# Nanobody mutations against a Sphingomonadaceae cytochrome c domain protein

A lone tryptophan, set between a proline and a phenylalanine in a loop, marks this site on the target, a cytochrome c domain-containing protein from Sphingomonadaceae.

Target sequence: MRGPLLRLAALTALAAAPAMADSPGGRPVKIALPDGEQVYNQICAACHLDKAQGSPDGTVPALAHNAKLADANYPITVVMKGQGGMPWFSEMLTPAQVASVVGYVRTHFDNSYPEPVSEIDVKRIAAQGSEE

Starting nanobody (VHH): EVQLVESGGGLVQPGGSLRLSCAASGFLNGPLDFIGWVRRAPGKGEELVARILVKVGLTSYADSVKGRFTISADISKNTAYLQMNSLRVEDTAVYYCARQIYTPYSPPNYFDYWGQGTLVTVSS

In silico complex, binder last:
Amino acid sequence: MRGPLLRLAALTALAAAPAMADSPGGRPVKIALPDGEQVYNQICAACHLDKAQGSPDGTVPALAHNAKLADANYPITVVMKGQGGMPWFSEMLTPAQVASVVGYVRTHFDNSYPEPVSEIDVKRIAAQGSEE
Amino acid sequence: EVQLVESGGGLVQPGGSLRLSCAASGFLNGPLDFIGWVRRAPGKGEELVARILVKVGLTSYADSVKGRFTISADISKNTAYLQMNSLRVEDTAVYYCARQIYTPYSPPNYFDYWGQGTLVTVSS
């Protein structure tokens, strides 16, 4: 008596609709913020407004014509660490992006503080914050 | 009215993966809209694990999860996600989805709206 051999199921690969769909979390939006103007327009202007005039009631301060921007360390610190109701952006913006937007506001909106802002300045301030 | 509902928690072995979801009542077209994942382990304080600025997709992570966790958002579904890979016993916590819509009156590091939390247990 010869039994049949039950071998095989062609089990095809379930064509896994390739896992592509499994996690939209694998698709972060690529940020196209190539310069300080784009960082300002896409992020900062939401609160400081298009001309950096701040809110009408003064709760969001103007960055236009703002003498506090003369020392670049001040706006770098505020962008990195937040202040009052302003959110912090450390580790969300790169040091290059922070340097670029700080340089942008220092030279626009009736500000004339032309000394360059470098990534090194931003990284130094970030390192100071991490010492706690 | 802003409402957040988490899902996807459960029991997983070390080295495993989970994906948490946070369904929101809508992403706003106005000011800055942040979604974060905050965890609270038994007997410990809150840790901000990951944060995303929804409009532009900027992200940040706690050092404890960098390289293992990924936050994302799908605006068309009003949903944020936390993909958790290479899970460790110390990742065991209740995970809360939290949302901040920045206004001039928001304090730093403050989330205005919170979900109910979802338990993640990493154990053999």

Numbering runs sequentially along each chain, not by an antibody scheme. All structures are predicted, and the binding outcomes are computed from their interfaces rather than measured.

## Design 1: Y102L

With Y102L in CDR3, the nanobody is predicted to bind far worse than the start. The tyrosine rests against target P87, whereas the leucine variant has no reliable pose to inspect. Aromatic rings often stack well on proline, so losing that flat face is a plausible cause. The start remains the running best.

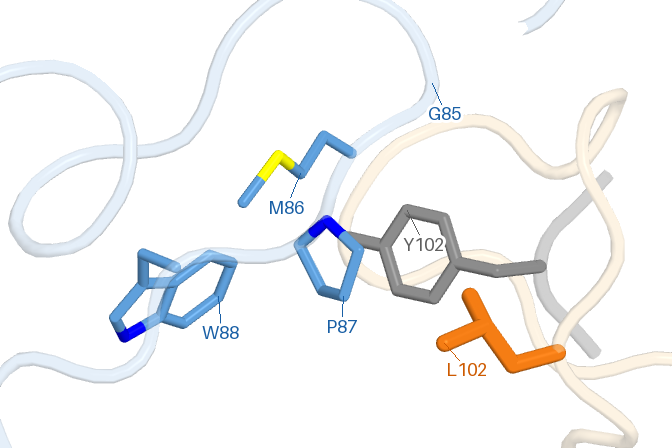
Binder Y102L near target G85, M86, P87 and W88, with the old side chain gray, the new one orange and target residues blue. In every panel, a dashed line is a polar contact in that particular model; only those that persist from model to model count as bonds in the text.

## Design 2: V56L

V56L in CDR2 is expected to enhance affinity. Valine meets only target I43, while leucine also reaches its helical neighbour Q42 and the loop residue I31. The longer nonpolar side chain probably covers this patch more fully, outweighing the contacts lost between binder L58 and target L93 and between binder P108 and target G84. This design becomes the running best.

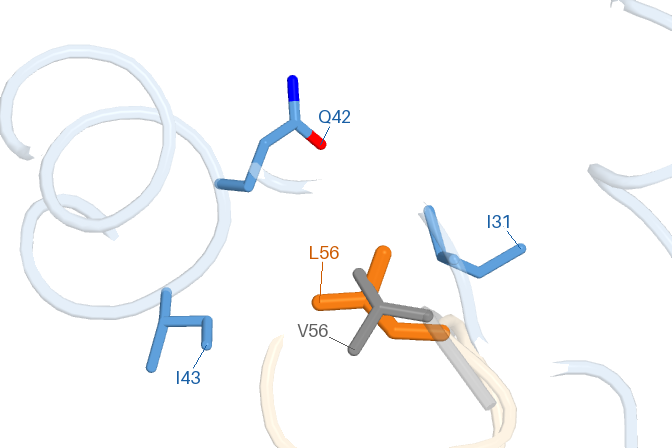
Binder V56L beside target I31, Q42 and I43.

## Design 3: Y102L and P107L

Together, the CDR3 mutations Y102L and P107L are expected to reduce affinity sharply. In the running best, binder Y102 lies against target G85 and P87, and binder P107 against target T59 and G85. The variant cannot be placed with confidence. Y102L may be enough to explain this, so the effect of P107L is unknown.

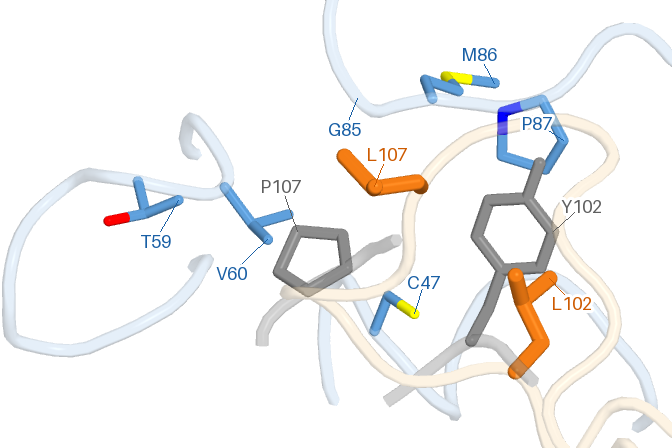
Binder Y102L and P107L with target C47, T59, V60, G85 and P87.

## Design 4: R51K

The CDR2 mutation R51K gives a design predicted to bind much worse. Arginine hydrogen-bonds to the backbone of target W88 and presses against W88 and M92; with lysine, no dependable pose emerges. Since the positive charge is kept, the position seems to need arginine's reach or its flat, hydrogen-donating guanidinium group.

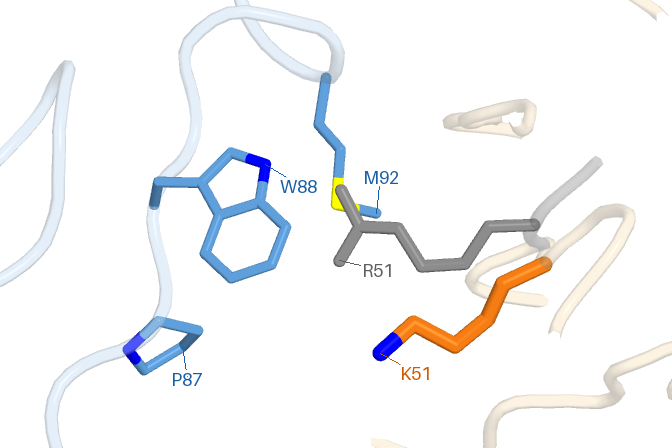
Binder R51K next to target P87, W88 and M92.

## Design 5: I52L and Y102H

Pairing I52L in CDR2 with Y102H is expected to reduce affinity. Binder residue 52 only grazes target M92 in either form. H102 stays on target P87 and trades packing against G85 for a hydrogen bond to its backbone. The nanobody shifts, and its P108 regains target G84. These contacts do not explain the decline, and neither mutation is isolated.

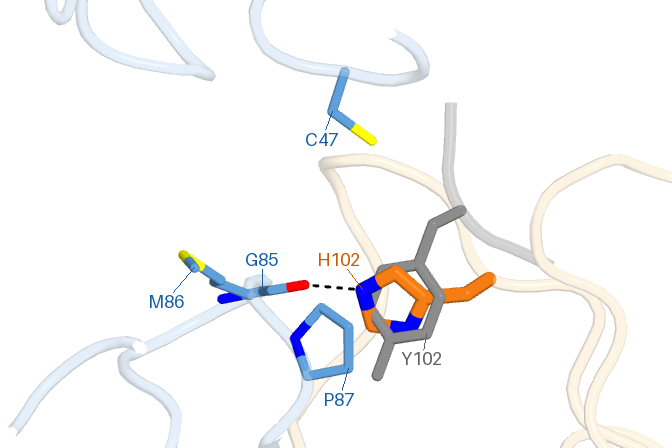
Binder Y102H among target C47, G85, M86 and P87.

## Design 6: R51I

A large reduction in affinity is expected from R51I. The variant has no trustworthy pose, but an isoleucine side chain cannot make arginine's hydrogen bond to the target W88 backbone. Taken with R51K, this suggests that neither charge nor nonpolar bulk alone replaces arginine beside target W88 and M92.

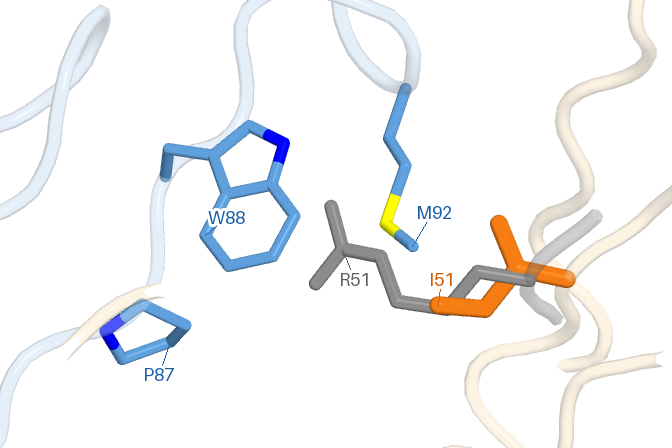
Binder R51I with target P87, W88 and M92.

## Design 7: N29D and Y102L

Carrying N29D in CDR1 along with Y102L, the nanobody is predicted to bind far worse. Binder N29 has no consistent partner on the target, while Y102 sits on target G85 and P87. The new pose is too uncertain to read. Losing the tyrosine is the likelier cause, though the added negative charge cannot be judged separately.

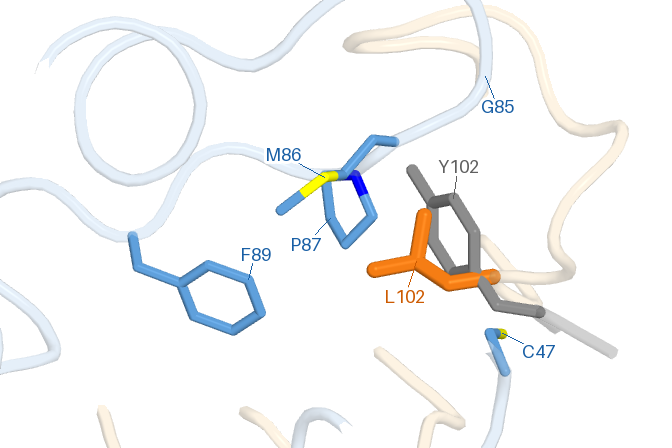
Binder Y102L, overlaid on the earlier design's pose, near target C47, G85, P87 and F89.

## Design 8: L56V and T103S

The reversion L56V, combined with T103S in CDR3, is expected to reduce affinity greatly. Valine only skims target I31, Q42 and I43, where leucine fits closely. Binder residue 103 swaps a faint contact with target C47 for one with G85. In the altered pose, binder P104 leaves target C47, and binder P104 and Y105 settle on target T59. Shortening residue 56 probably contributes, given design 2, but T103S may too.

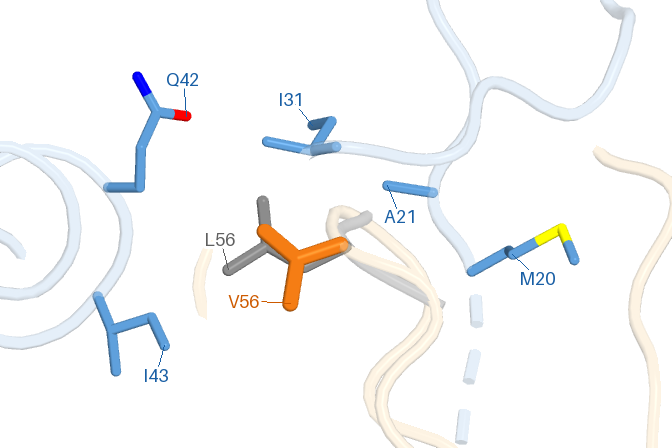
Binder L56V near target I31, Q42 and I43, with the old binder overlaid on the new pose.

## Design 9: P108R and N109G

With P108R and N109G in CDR3, the nanobody is predicted to bind far better. Arginine, like proline, only brushes target G85. Glycine comes lightly against target G84, G85 and W88, where asparagine has no lasting contact. The pose moves, bringing binder L32 onto target I43.

Such light contacts hardly explain so large a gain. Removing proline and adding glycine may free the loop's backbone and let the whole nanobody seat better, but neither mutation can be credited alone. Both join V56L in the running best.

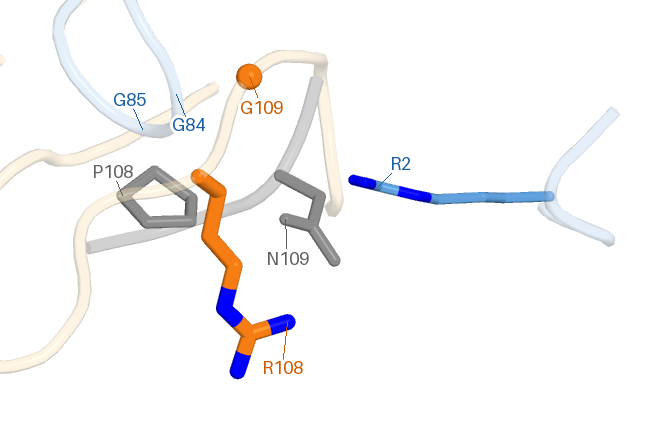
Binder P108R and N109G near target R2, G84 and G85, with the old binder overlaid on the new pose.

## Design 10: Y102W and G109S

Y102W plus G109S is expected to reduce affinity steeply relative to the new running best. Tryptophan keeps target P87 and adds G85 and M86, while serine lies loosely by target G84 and W88. As the pose changes, binder P31 leaves target A46, and binder P104 loses its backbone hydrogen bond to target S55. The bulkier ring or the less flexible serine could be responsible; wider local contact does not guarantee a better interface.

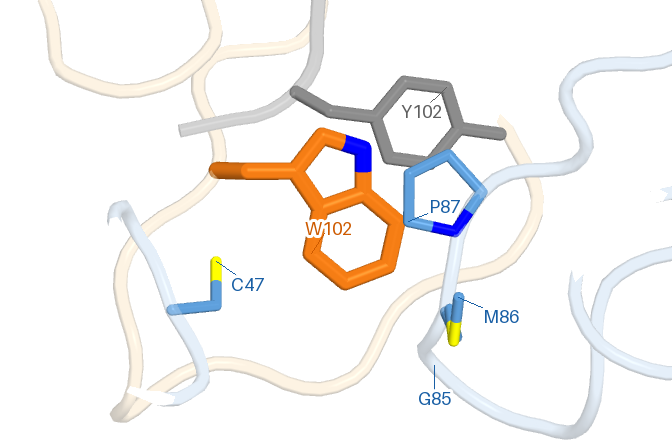
Binder Y102W beside target C47, G85, M86 and P87.

## Design 11: Y102L

On the current running best, Y102L alone gives a design predicted to bind worse. Leucine still meets target P87, although the nanobody repositions. The penalty is milder than in design 1, but it again suggests that an aliphatic side chain suits this proline less well than tyrosine does.

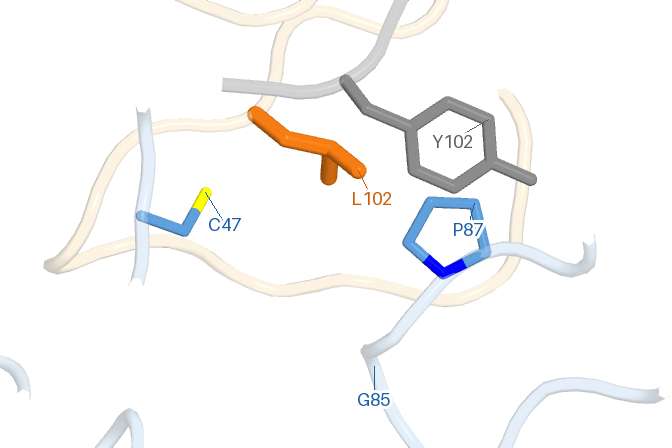
Binder Y102L with target C47, G85 and P87.

## Design 12: Q100L and Y102F

The CDR3 pair Q100L and Y102F is expected to reduce affinity by a wide margin. Binder Q100 has no stable target contact and Y102 rests on target P87, while the variant finds no convincing pose. Phenylalanine keeps the ring, so the cause may be the missing hydroxyl, a role for Q100 in shaping the loop, or both.

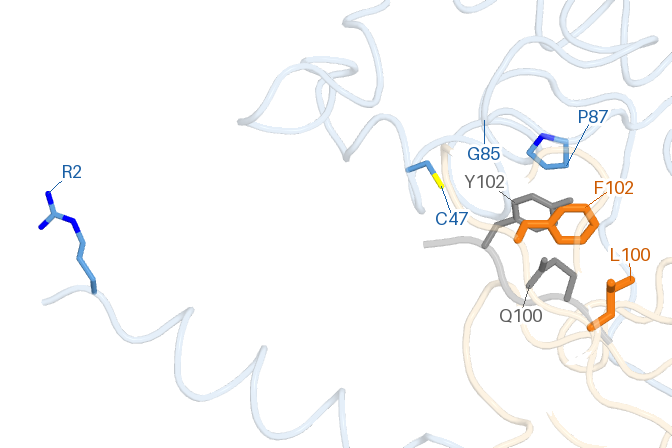
Binder Q100L and Y102F with target R2, C47, G85 and P87.

## Design 13: T103V

After T103V, the nanobody is predicted to bind much worse. Threonine makes only glancing contact with target C47 and V60, and valine holds none steadily. In the shifted pose, binder L32 leaves target I43, and binder P104 loses both target C47 and its hydrogen bond to target S55. Because threonine and valine are similar in size, the hydroxyl may help organize CDR3.

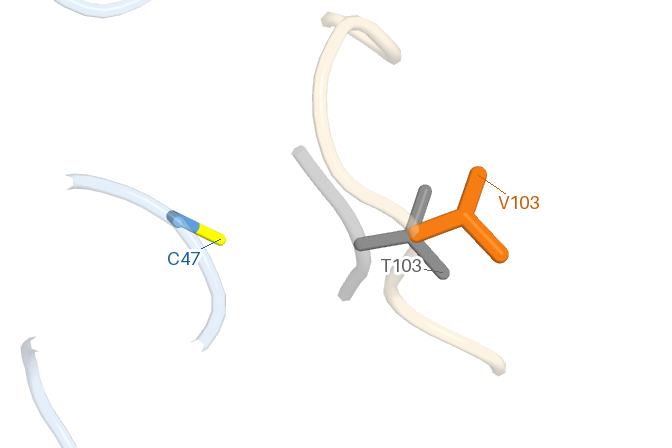
Binder T103V near target C47.

## Design 14: Y102F and P104S

Combining Y102F with P104S in CDR3 is expected to reduce affinity severely. Phenylalanine stays on target P87. Proline nestles against target C47 and L49 and hydrogen-bonds through its backbone to target S55, whereas serine only skirts these residues. The nanobody moves, and its L32 and L53 come off target I43. Losing proline's rigid, nonpolar ring is a plausible cause, but Y102F may contribute.

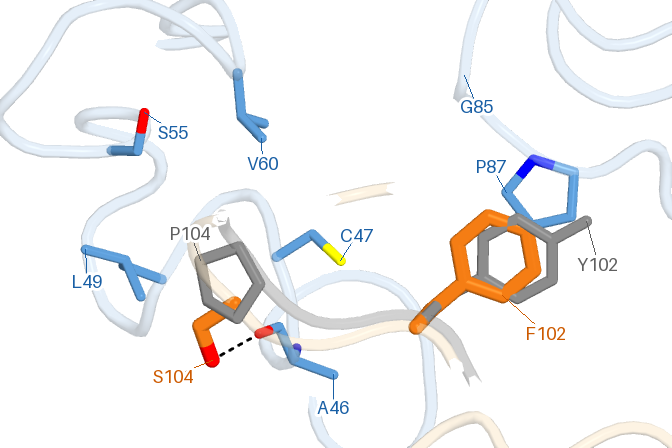
Binder Y102F and P104S among target C47, L49, S55 and P87.

## Design 15: T59V and Y105L

The design with T59V in CDR2 and Y105L in CDR3 is predicted to bind worse. Binder residue 59 remains at the fringe of target E91 and M92. Binder Y105 leans on target P56, but leucine finds no steady partner, and the shifted pose lacks the hydrogen bond from binder P104 to target S55. The contacts point toward Y105L without isolating it.

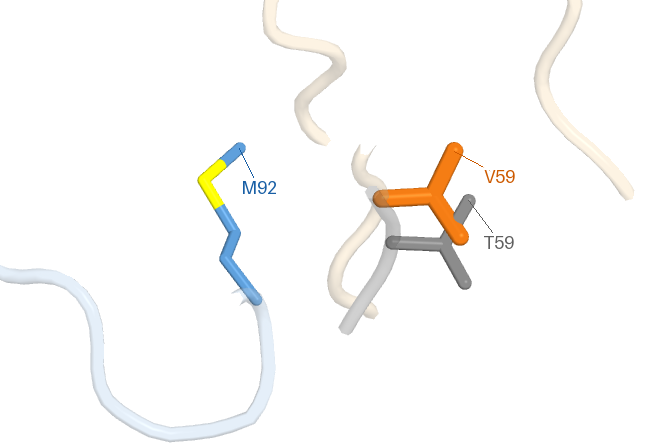
Binder T59V beside target M92.

## The overall best: V56L, P108R and N109G

Design 9 is the overall best. It has a confidently modelled interface and is predicted to bind far better than the start.

Final sequence: EVQLVESGGGLVQPGGSLRLSCAASGFLNGPLDFIGWVRRAPGKGEELVARILVKLGLTSYADSVKGRFTISADISKNTAYLQMNSLRVEDTAVYYCARQIYTPYSPRGYFDYWGQGTLVTVSS

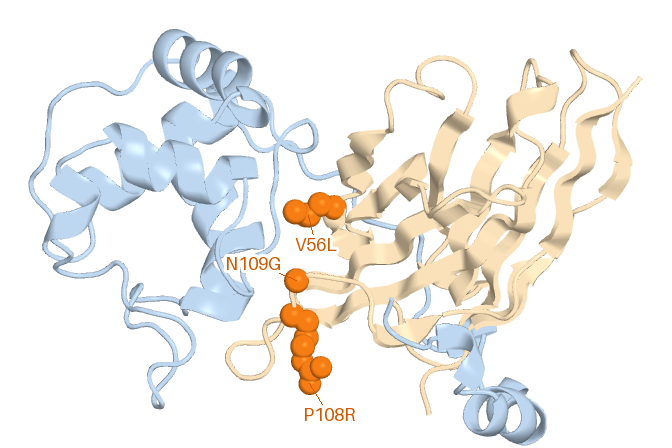
The whole final complex, with the target pale blue, the binder pale orange and the V56L, P108R and N109G changes as orange spheres.

## What this target wants from a binder

Around the target's tryptophan loop, the predictions favor arginine at binder position 51, bonded to the target W88 backbone, and tyrosine at binder position 102, against target P87. Binder F34, L48 and L58 add nonpolar contact, and binder K66 forms a salt bridge with target E91, though these positions are untested.

At target I43, the predictions favor a nonpolar cluster of binder L32, L53 and L56, with leucine preferred to valine at 56. In CDR3, they favor threonine at 103 and the R108 and G109 pair, probably for loop shape. Less certainly, they favor binder P104 against target C47 and L49, and binder Y105 against target P56.

The mutations to avoid are those that replace binder R51 or Y102, shorten L56, or disturb the CDR3 stretch that bonds to target S55. Even conservative swaps such as R51K and T103V are expected to reduce affinity greatly.